The target is a YbaB/EbfC family DNA-binding protein from Nocardia.

Target sequence: MAEDERTAVGFALGARVRVTVDADGVVIDTRIDLEPDEVSYEQLALALTVAAQQARDLLVVAESTSLAAQPDSGEQSQVSHR

Starting nanobody, numbered sequentially: QVQLQESGGGLVQPGGSLRLSCAASGSISSADLMGWYRQAPGKQREQVATIRSSGIALYADSVKGRFTISRDNAKNTVYLQMNSLKPEDTAVYYCNAVIHVGPDDWEDSWGQGTQVTVSS

The two are predicted to dock like this:
Amino acid sequence: MAEDERTAVGFALGARVRVTVDADGVVIDTRIDLEPDEVSYEQLALALTVAAQQARDLLVVAESTSLAAQPDSGEQSQVSHR
Amino acid sequence: QVQLQESGGGLVQPGGSLRLSCAASGSISSADLMGWYRQAPGKQREQVATIRSSGIALYADSVKGRFTISRDNAKNTVYLQMNSLKPEDTAVYYCNAVIHVGPDDWEDSWGQGTQVTVSS
């Protein structure tokens, strides 16, 4: 039985700031691949926020495709608003 | 591996429009995220707009409603349509691609930048 372990990863500052959220949109992991003096605290805070937003937005798409989309629902998601 | 080249920058009057392009030397179909960042003199680089391979786009609040990001996988190109430009939009604009290279492993590539100047 495939477990729906829906998580999603968001990025900021390229791939160097990553945030993972669970199915409820709760942040469960953060990864920072930066040297301490590469960014200011303000830049890092913004980066974490952006990454979390991206992770949450991807999670919504993944939920739609994994739960409802055996027929063409997934393609409907790709075809957004014609 | 993926090399990115920005184009389309230039000098434009306030209220004007520009379309930036970012051409990739390799396939961008494996890029989980592509986007545009900008850096003005004396400021930190900031995210402007990003687009997932799914087509989901995210915009900075300062550009929402004025800028539109899109990608064309057949042409290995991502675009930024910039409308209603303001002097505050003056910056070097950089393209970035985040590429999935293994389980939980991503690499990124950056372009060299294209200058956008919004001035009377």

All structures and effects on binding here are computational predictions, not measurements.

Step 1. Suppose Leu58 in the binder's CDR2 becomes Ile. What happens to binding?

Result: Probably little change, so the starting design remains the reference. Neither version is placed reliably on the target, leaving no contacts to compare.

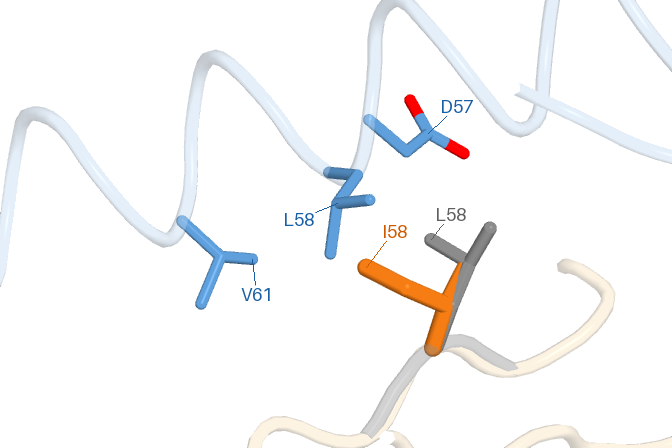
Binder Leu58 to Ile near target Asp57, Leu58 and Val61, with the old side chain gray, the new one orange and target residues blue. These views use one predicted model apiece and draw its polar contacts as dashes; the text goes by what most predictions agree on, which may be fewer bonds.

Step 2. Is Leu33 to Gln, in CDR1, a good or bad idea for binding?

Result: A good one: predicted affinity rises, and this becomes the reference. The binder now settles into a credible pose, with polar Gln33 grazing target Phe11. So light a contact does not explain the gain.

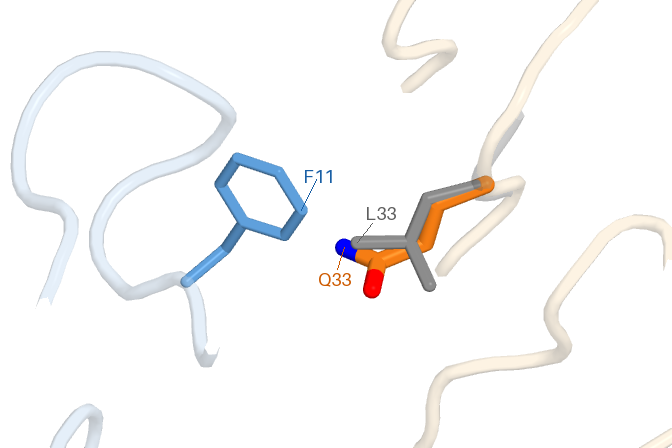
Binder Leu33 to Gln beside target Phe11.

Step 3. How does Val98 to Pro, in CDR3, look for binding?

Result: Very poor: predicted binding deteriorates sharply, and the reference stays. Val98 rests against target Phe11 and Ala15, whereas the proline variant has no dependable pose. Proline restricts the backbone and lacks an amide hydrogen, so it may distort the loop's base.

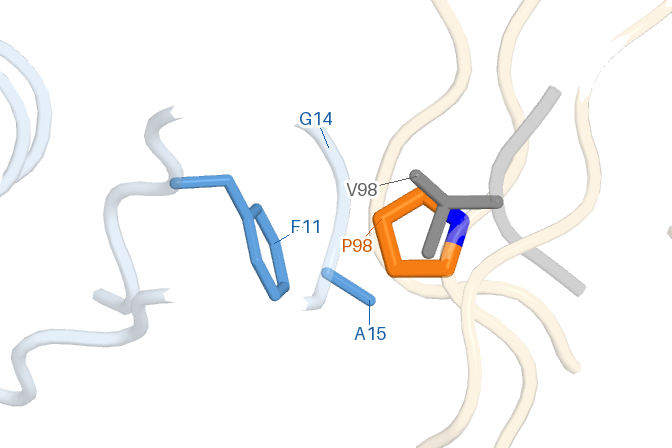
Binder Val98 to Pro with target Phe11, Gly14 and Ala15.

Step 4. What is the binding outcome of Ser29 to Pro in CDR1, Arg52 to Ser in CDR2 and Asp104 to Glu in CDR3?

Result: Impaired binding is predicted, so none is kept. In the reference, Ser29 makes no lasting contact, Arg52 hydrogen-bonds to the target's Val9 backbone and lies against its Phe11 and Leu58, and Asp104 forms a backbone hydrogen bond with target Arg31. The variant's placement is uncertain. Serine is probably too short to replace arginine, though the three effects cannot be separated.

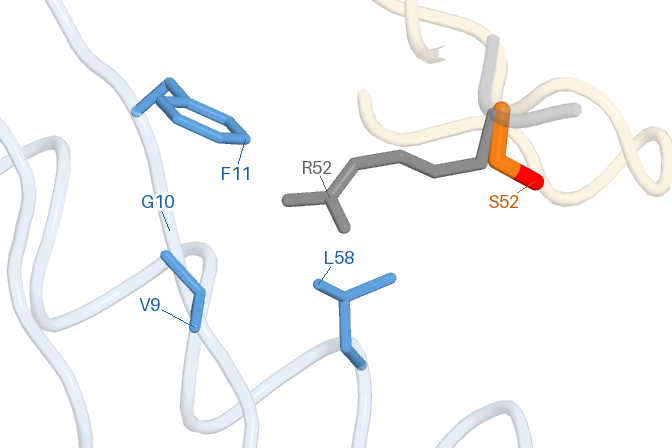
Binder Arg52 to Ser, overlaid on the earlier pose, with target Val9, Phe11 and Leu58.

Step 5. Suppose Ser29 becomes Arg, Ser54 in CDR2 becomes Val and Trp106 in CDR3 becomes Tyr. What follows?

Result: Binding likely stays about the same, and the reference stands. Position 29 still has no steady partner, Val54 brushes target Leu58 and Val61, and Tyr106 keeps tryptophan's packing on target Phe11 and Arg18. Binder Gln33 gains packing on target Phe11 and Arg52 engages target Gln54, but binder Leu58 and Trp110 lose contacts. These changes may cancel.

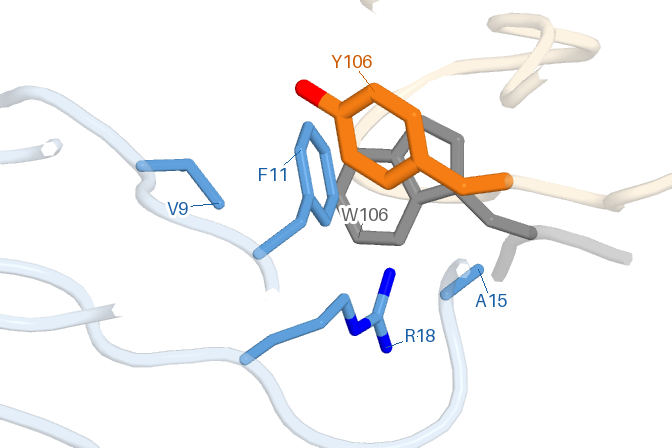
Binder Trp106 to Tyr with target Val9, Phe11, Ala15 and Arg18.

Step 6. Are Ile56 to Val, Ala57 to Ile and Leu58 to Val, all in CDR2, a good or bad idea?

Result: Good: modelled affinity rises, and all three enter the reference. Val56 keeps the contacts with target Leu58 and Val61 and adds Asp57. Val58 retains only target Gln54, giving up Asp57 and Leu58, while position 57 stays out of steady contact. Binder Gln33 now packs against target Phe11, and Arg52 packs against and hydrogen-bonds to target Gln54, although Trp110 leaves target Gly14. Smaller side chains may fit the target helix better, but no single mutation can be credited.

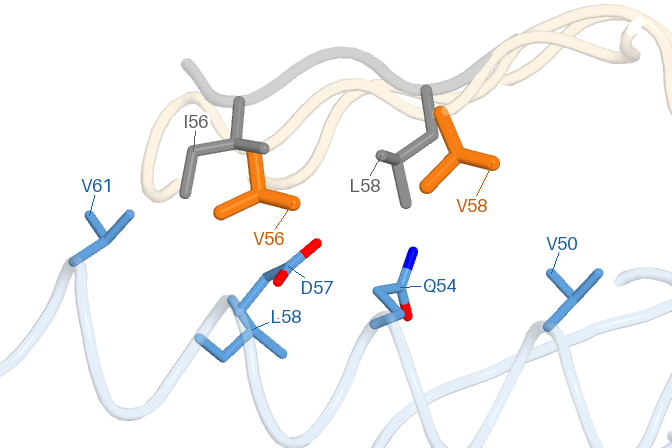
Binder Ile56 to Val and Leu58 to Val with target Gln54, Asp57, Leu58 and Val61.

Step 7. How do Ala31 to Val and Gln33 to Leu, in CDR1, look together with Val56 to Ile?

Result: Poor: computed binding deteriorates, so the reference holds. Position 31 remains unengaged, and Ile56 touches the same residues as valine. Leu33 still meets target Phe11 but cannot make glutamine's hydrogen bond to target Gln54. Binder Arg52 loses target Leu58, while Val58 gains target Val50. The missing hydrogen bond is a plausible cause, consistent with step 2 but not isolated here.

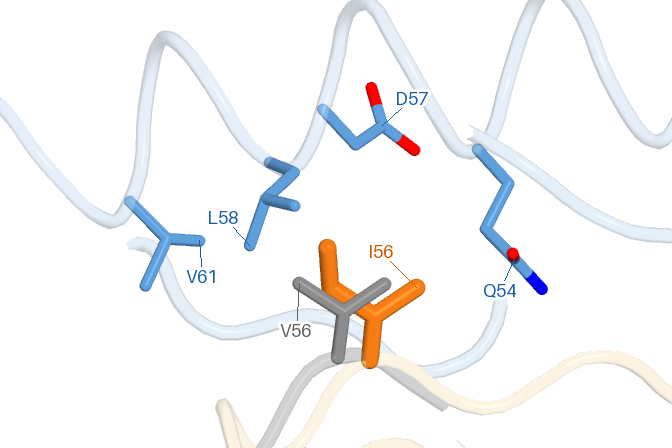
Binder Val56 to Ile with target Gln54, Asp57, Leu58 and Val61.

Step 8. Characterise the binding outcome of Ser54 to Ala.

Result: Improved binding is predicted, making this the reference. Both side chains only skim target Leu58 and Val61. Dropping a hydroxyl beside these nonpolar residues may help, but the contacts themselves show no reason for the gain.

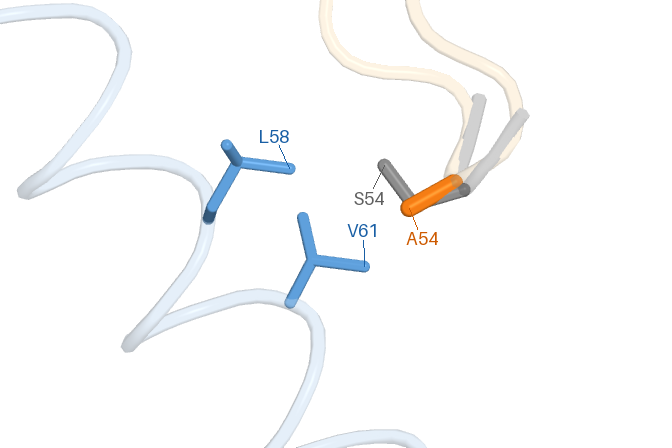
Binder Ser54 to Ala near target Leu58 and Val61.

Step 9. Suppose Arg52 becomes Leu. What happens to binding?

Result: It probably weakens greatly, and the reference is retained. Arg52 hydrogen-bonds to the target's Val9 backbone and Gln54 while packing against its Phe11, Gln54 and Leu58. With leucine, no reliable pose emerges. Leucine offers a nonpolar surface but lacks the reach and hydrogen-bond donors that seem to tie the target's strand and helix to the binder.

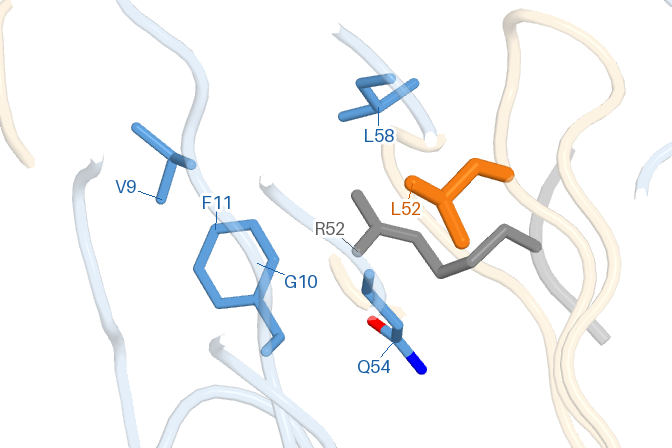
Binder Arg52 to Leu with target Val9, Phe11, Gln54 and Leu58.

Step 10. Is Asp32 to Leu, in CDR1, a good or bad idea?

Result: A bad one: predicted binding drops, and Asp32 stays. Leucine turns a glancing contact with target Phe11 into real packing, but binder Gln33 loses its own packing there and Asp108 loses target Gly14. The new contact apparently comes at the expense of existing ones.

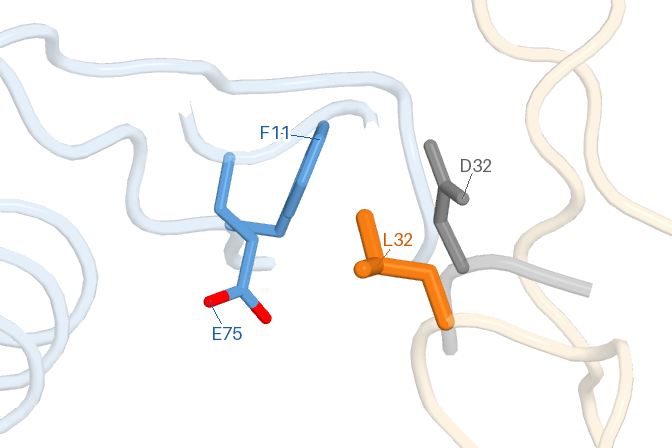
Binder Asp32 to Leu with target Phe11 and Glu75.

Step 11. How does Arg52 to Leu look alongside Ala54 to Leu and, in CDR3, Asp108 to Met?

Result: Very poor: modelled binding falls steeply, and all are discarded. The pose becomes uncertain. Besides the Arg52 network, the mutations disturb Ala54's light touch on the helix and Asp108, which lies against target Gly14 and Ala15 and hydrogen-bonds to the Ala15 backbone. Leu52 alone is already very damaging, so the other two cannot be judged.

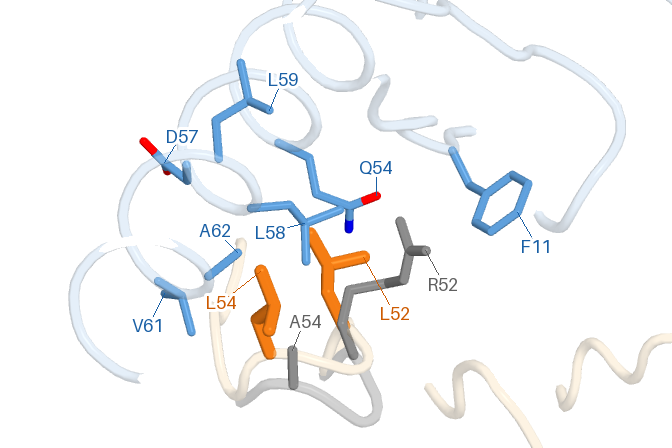
Binder Arg52 to Leu and Ala54 to Leu, overlaid on the earlier pose, with target Phe11, Gln54, Leu58 and Val61.

Step 12. Characterise the outcome of Thr50 to Tyr in CDR2, with Asp105 to Gly and Asp108 to Glu in CDR3.

Result: Severely impaired binding is predicted, leaving the reference in place. Thr50 only grazes target Gln54, and Asp105 target Arg18, while Asp108 holds the loop at target Ala15. The variant finds no convincing pose. Tyrosine's bulk, glycine's flexibility or glutamate's extra length could each be responsible.

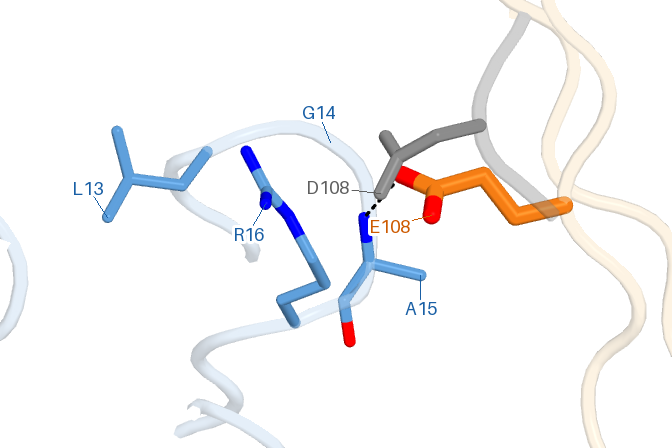
Binder Asp108 to Glu with target Leu13, Gly14, Ala15 and Arg16.

Step 13. Suppose Asp32 becomes Trp. What happens?

Result: Binding likely weakens drastically, so the reference is unchanged. Aspartate's faint contact with target Phe11 gives way to no dependable pose at all. Together with step 10, this suggests that larger nonpolar side chains fit poorly here.

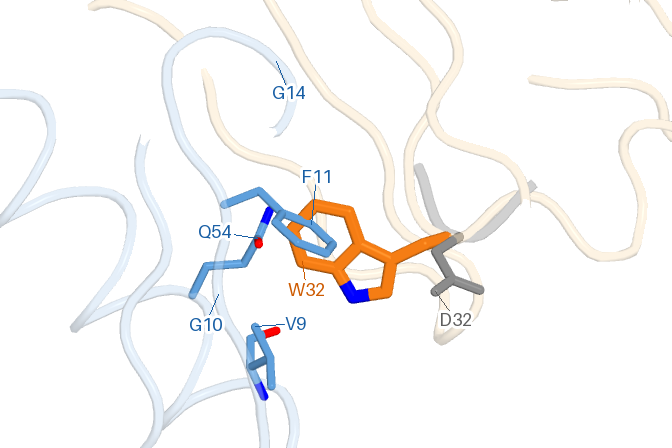
Binder Asp32 to Trp, overlaid on the earlier pose, with target Val9, Phe11, Gly14 and Gln54.

Step 14. Are Asp32 to Arg, Val56 to Leu and Asp104 to Asn a good or bad idea together?

Result: Bad: predicted binding drops sharply, and none is carried forward. In the reference, Asp32 and Asp104 lightly touch target Phe11 and Arg18 respectively, and Val56 sits against the helix. The variant cannot be placed with confidence. Crowding at 32 would fit earlier steps, but the changed shape at 56 or lost charge at 104 may also matter.

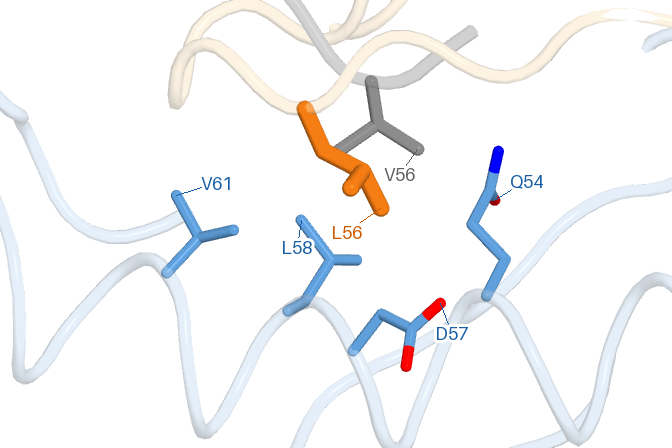
Binder Val56 to Leu with target Gln54, Asp57, Leu58 and Val61.

Step 15. How does Arg52 to Gly with Asp108 to Ser look?

Result: Very poor: computed binding deteriorates heavily, and the reference survives. Both original residues hydrogen-bond to the target backbone, at Val9 and Ala15, and their smaller replacements yield no trustworthy pose. Losing arginine may be enough, as in step 9.

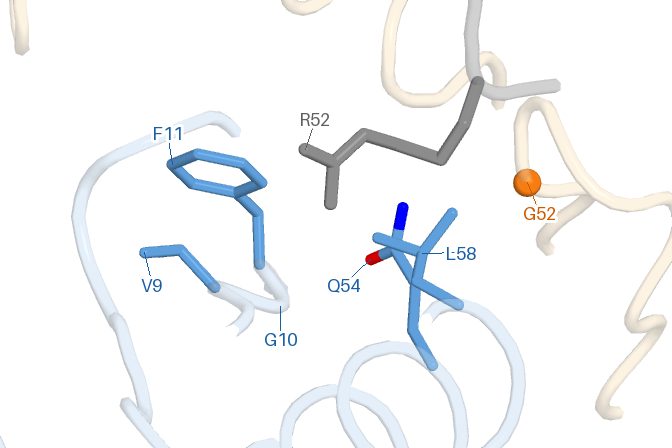
Binder Arg52 to Gly with target Val9, Phe11, Gln54 and Leu58.

Step 16. Characterise the binding outcome of Ala31 to Ile and Met34 to Val, both in CDR1.

Result: Improved binding is predicted, and both join the reference. Neither position contacts the target steadily before or after, so contacts offer no explanation. The branched side chains might help shape the loop around binder Gln33.

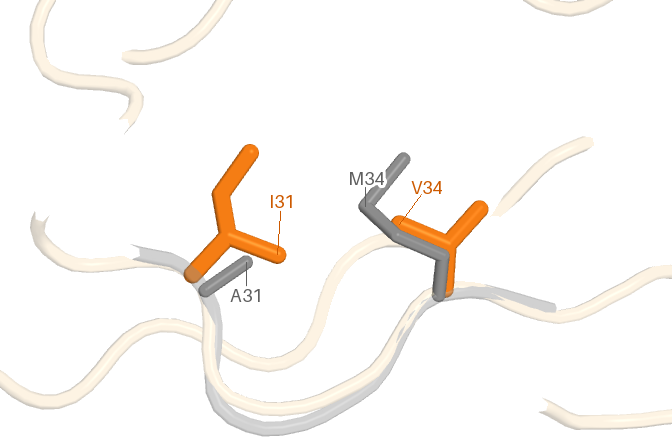
Binder Ala31 to Ile and Met34 to Val, with no target residue near enough to draw.

The best design combines the mutations from steps 2, 6, 8 and 16. It is predicted to bind far better than the start, with a moderately confident interface.

Final sequence: QVQLQESGGGLVQPGGSLRLSCAASGSISSIDQVGWYRQAPGKQREQVATIRSAGVIVYADSVKGRFTISRDNAKNTVYLQMNSLKPEDTAVYYCNAVIHVGPDDWEDSWGQGTQVTVSS

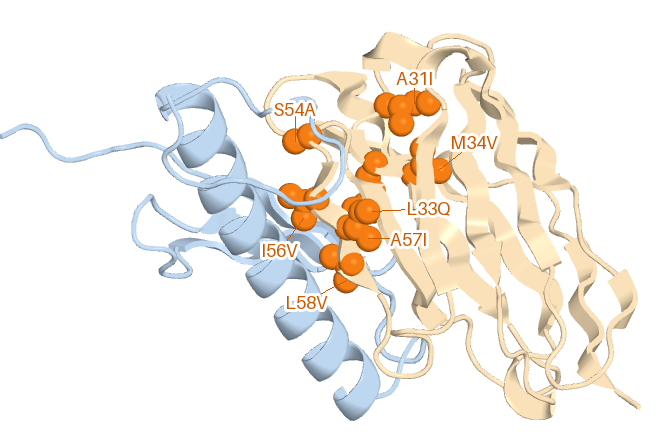
The final complex, with the target pale blue, the binder pale orange and side chains that differ from the start as orange spheres.

The predictions favor a binder that surrounds target Phe11 and hydrogen-bonds to Gln54 and the exposed backbone nearby. Binder Arg52 has the clearest role, combining a long side chain for packing with donors for target Val9 and Gln54. Gln33 likewise pairs packing on Phe11 with a hydrogen bond to Gln54. Compact nonpolar residues suit the target helix: Val56, Val58 and, at the edge, Ala54.

In CDR3, the favored design has Val98 against target Phe11, Gly14 and Ala15, an aromatic residue at 106 against target Phe11 and Arg18, and Asp108 bonding to the Ala15 backbone, although 106 and 108 are never varied alone. Framework residues, not varied at all, add hydrogen bonds: Tyr37 to the target's Gly14 backbone, Gln47 to its Leu13 backbone, and Gln44 to its Glu38 backbone and Gln43.

The predictions argue against replacing binder Arg52, putting proline at 98 or placing bulky nonpolar residues at 32, where added packing on target Phe11 can cost more than it brings.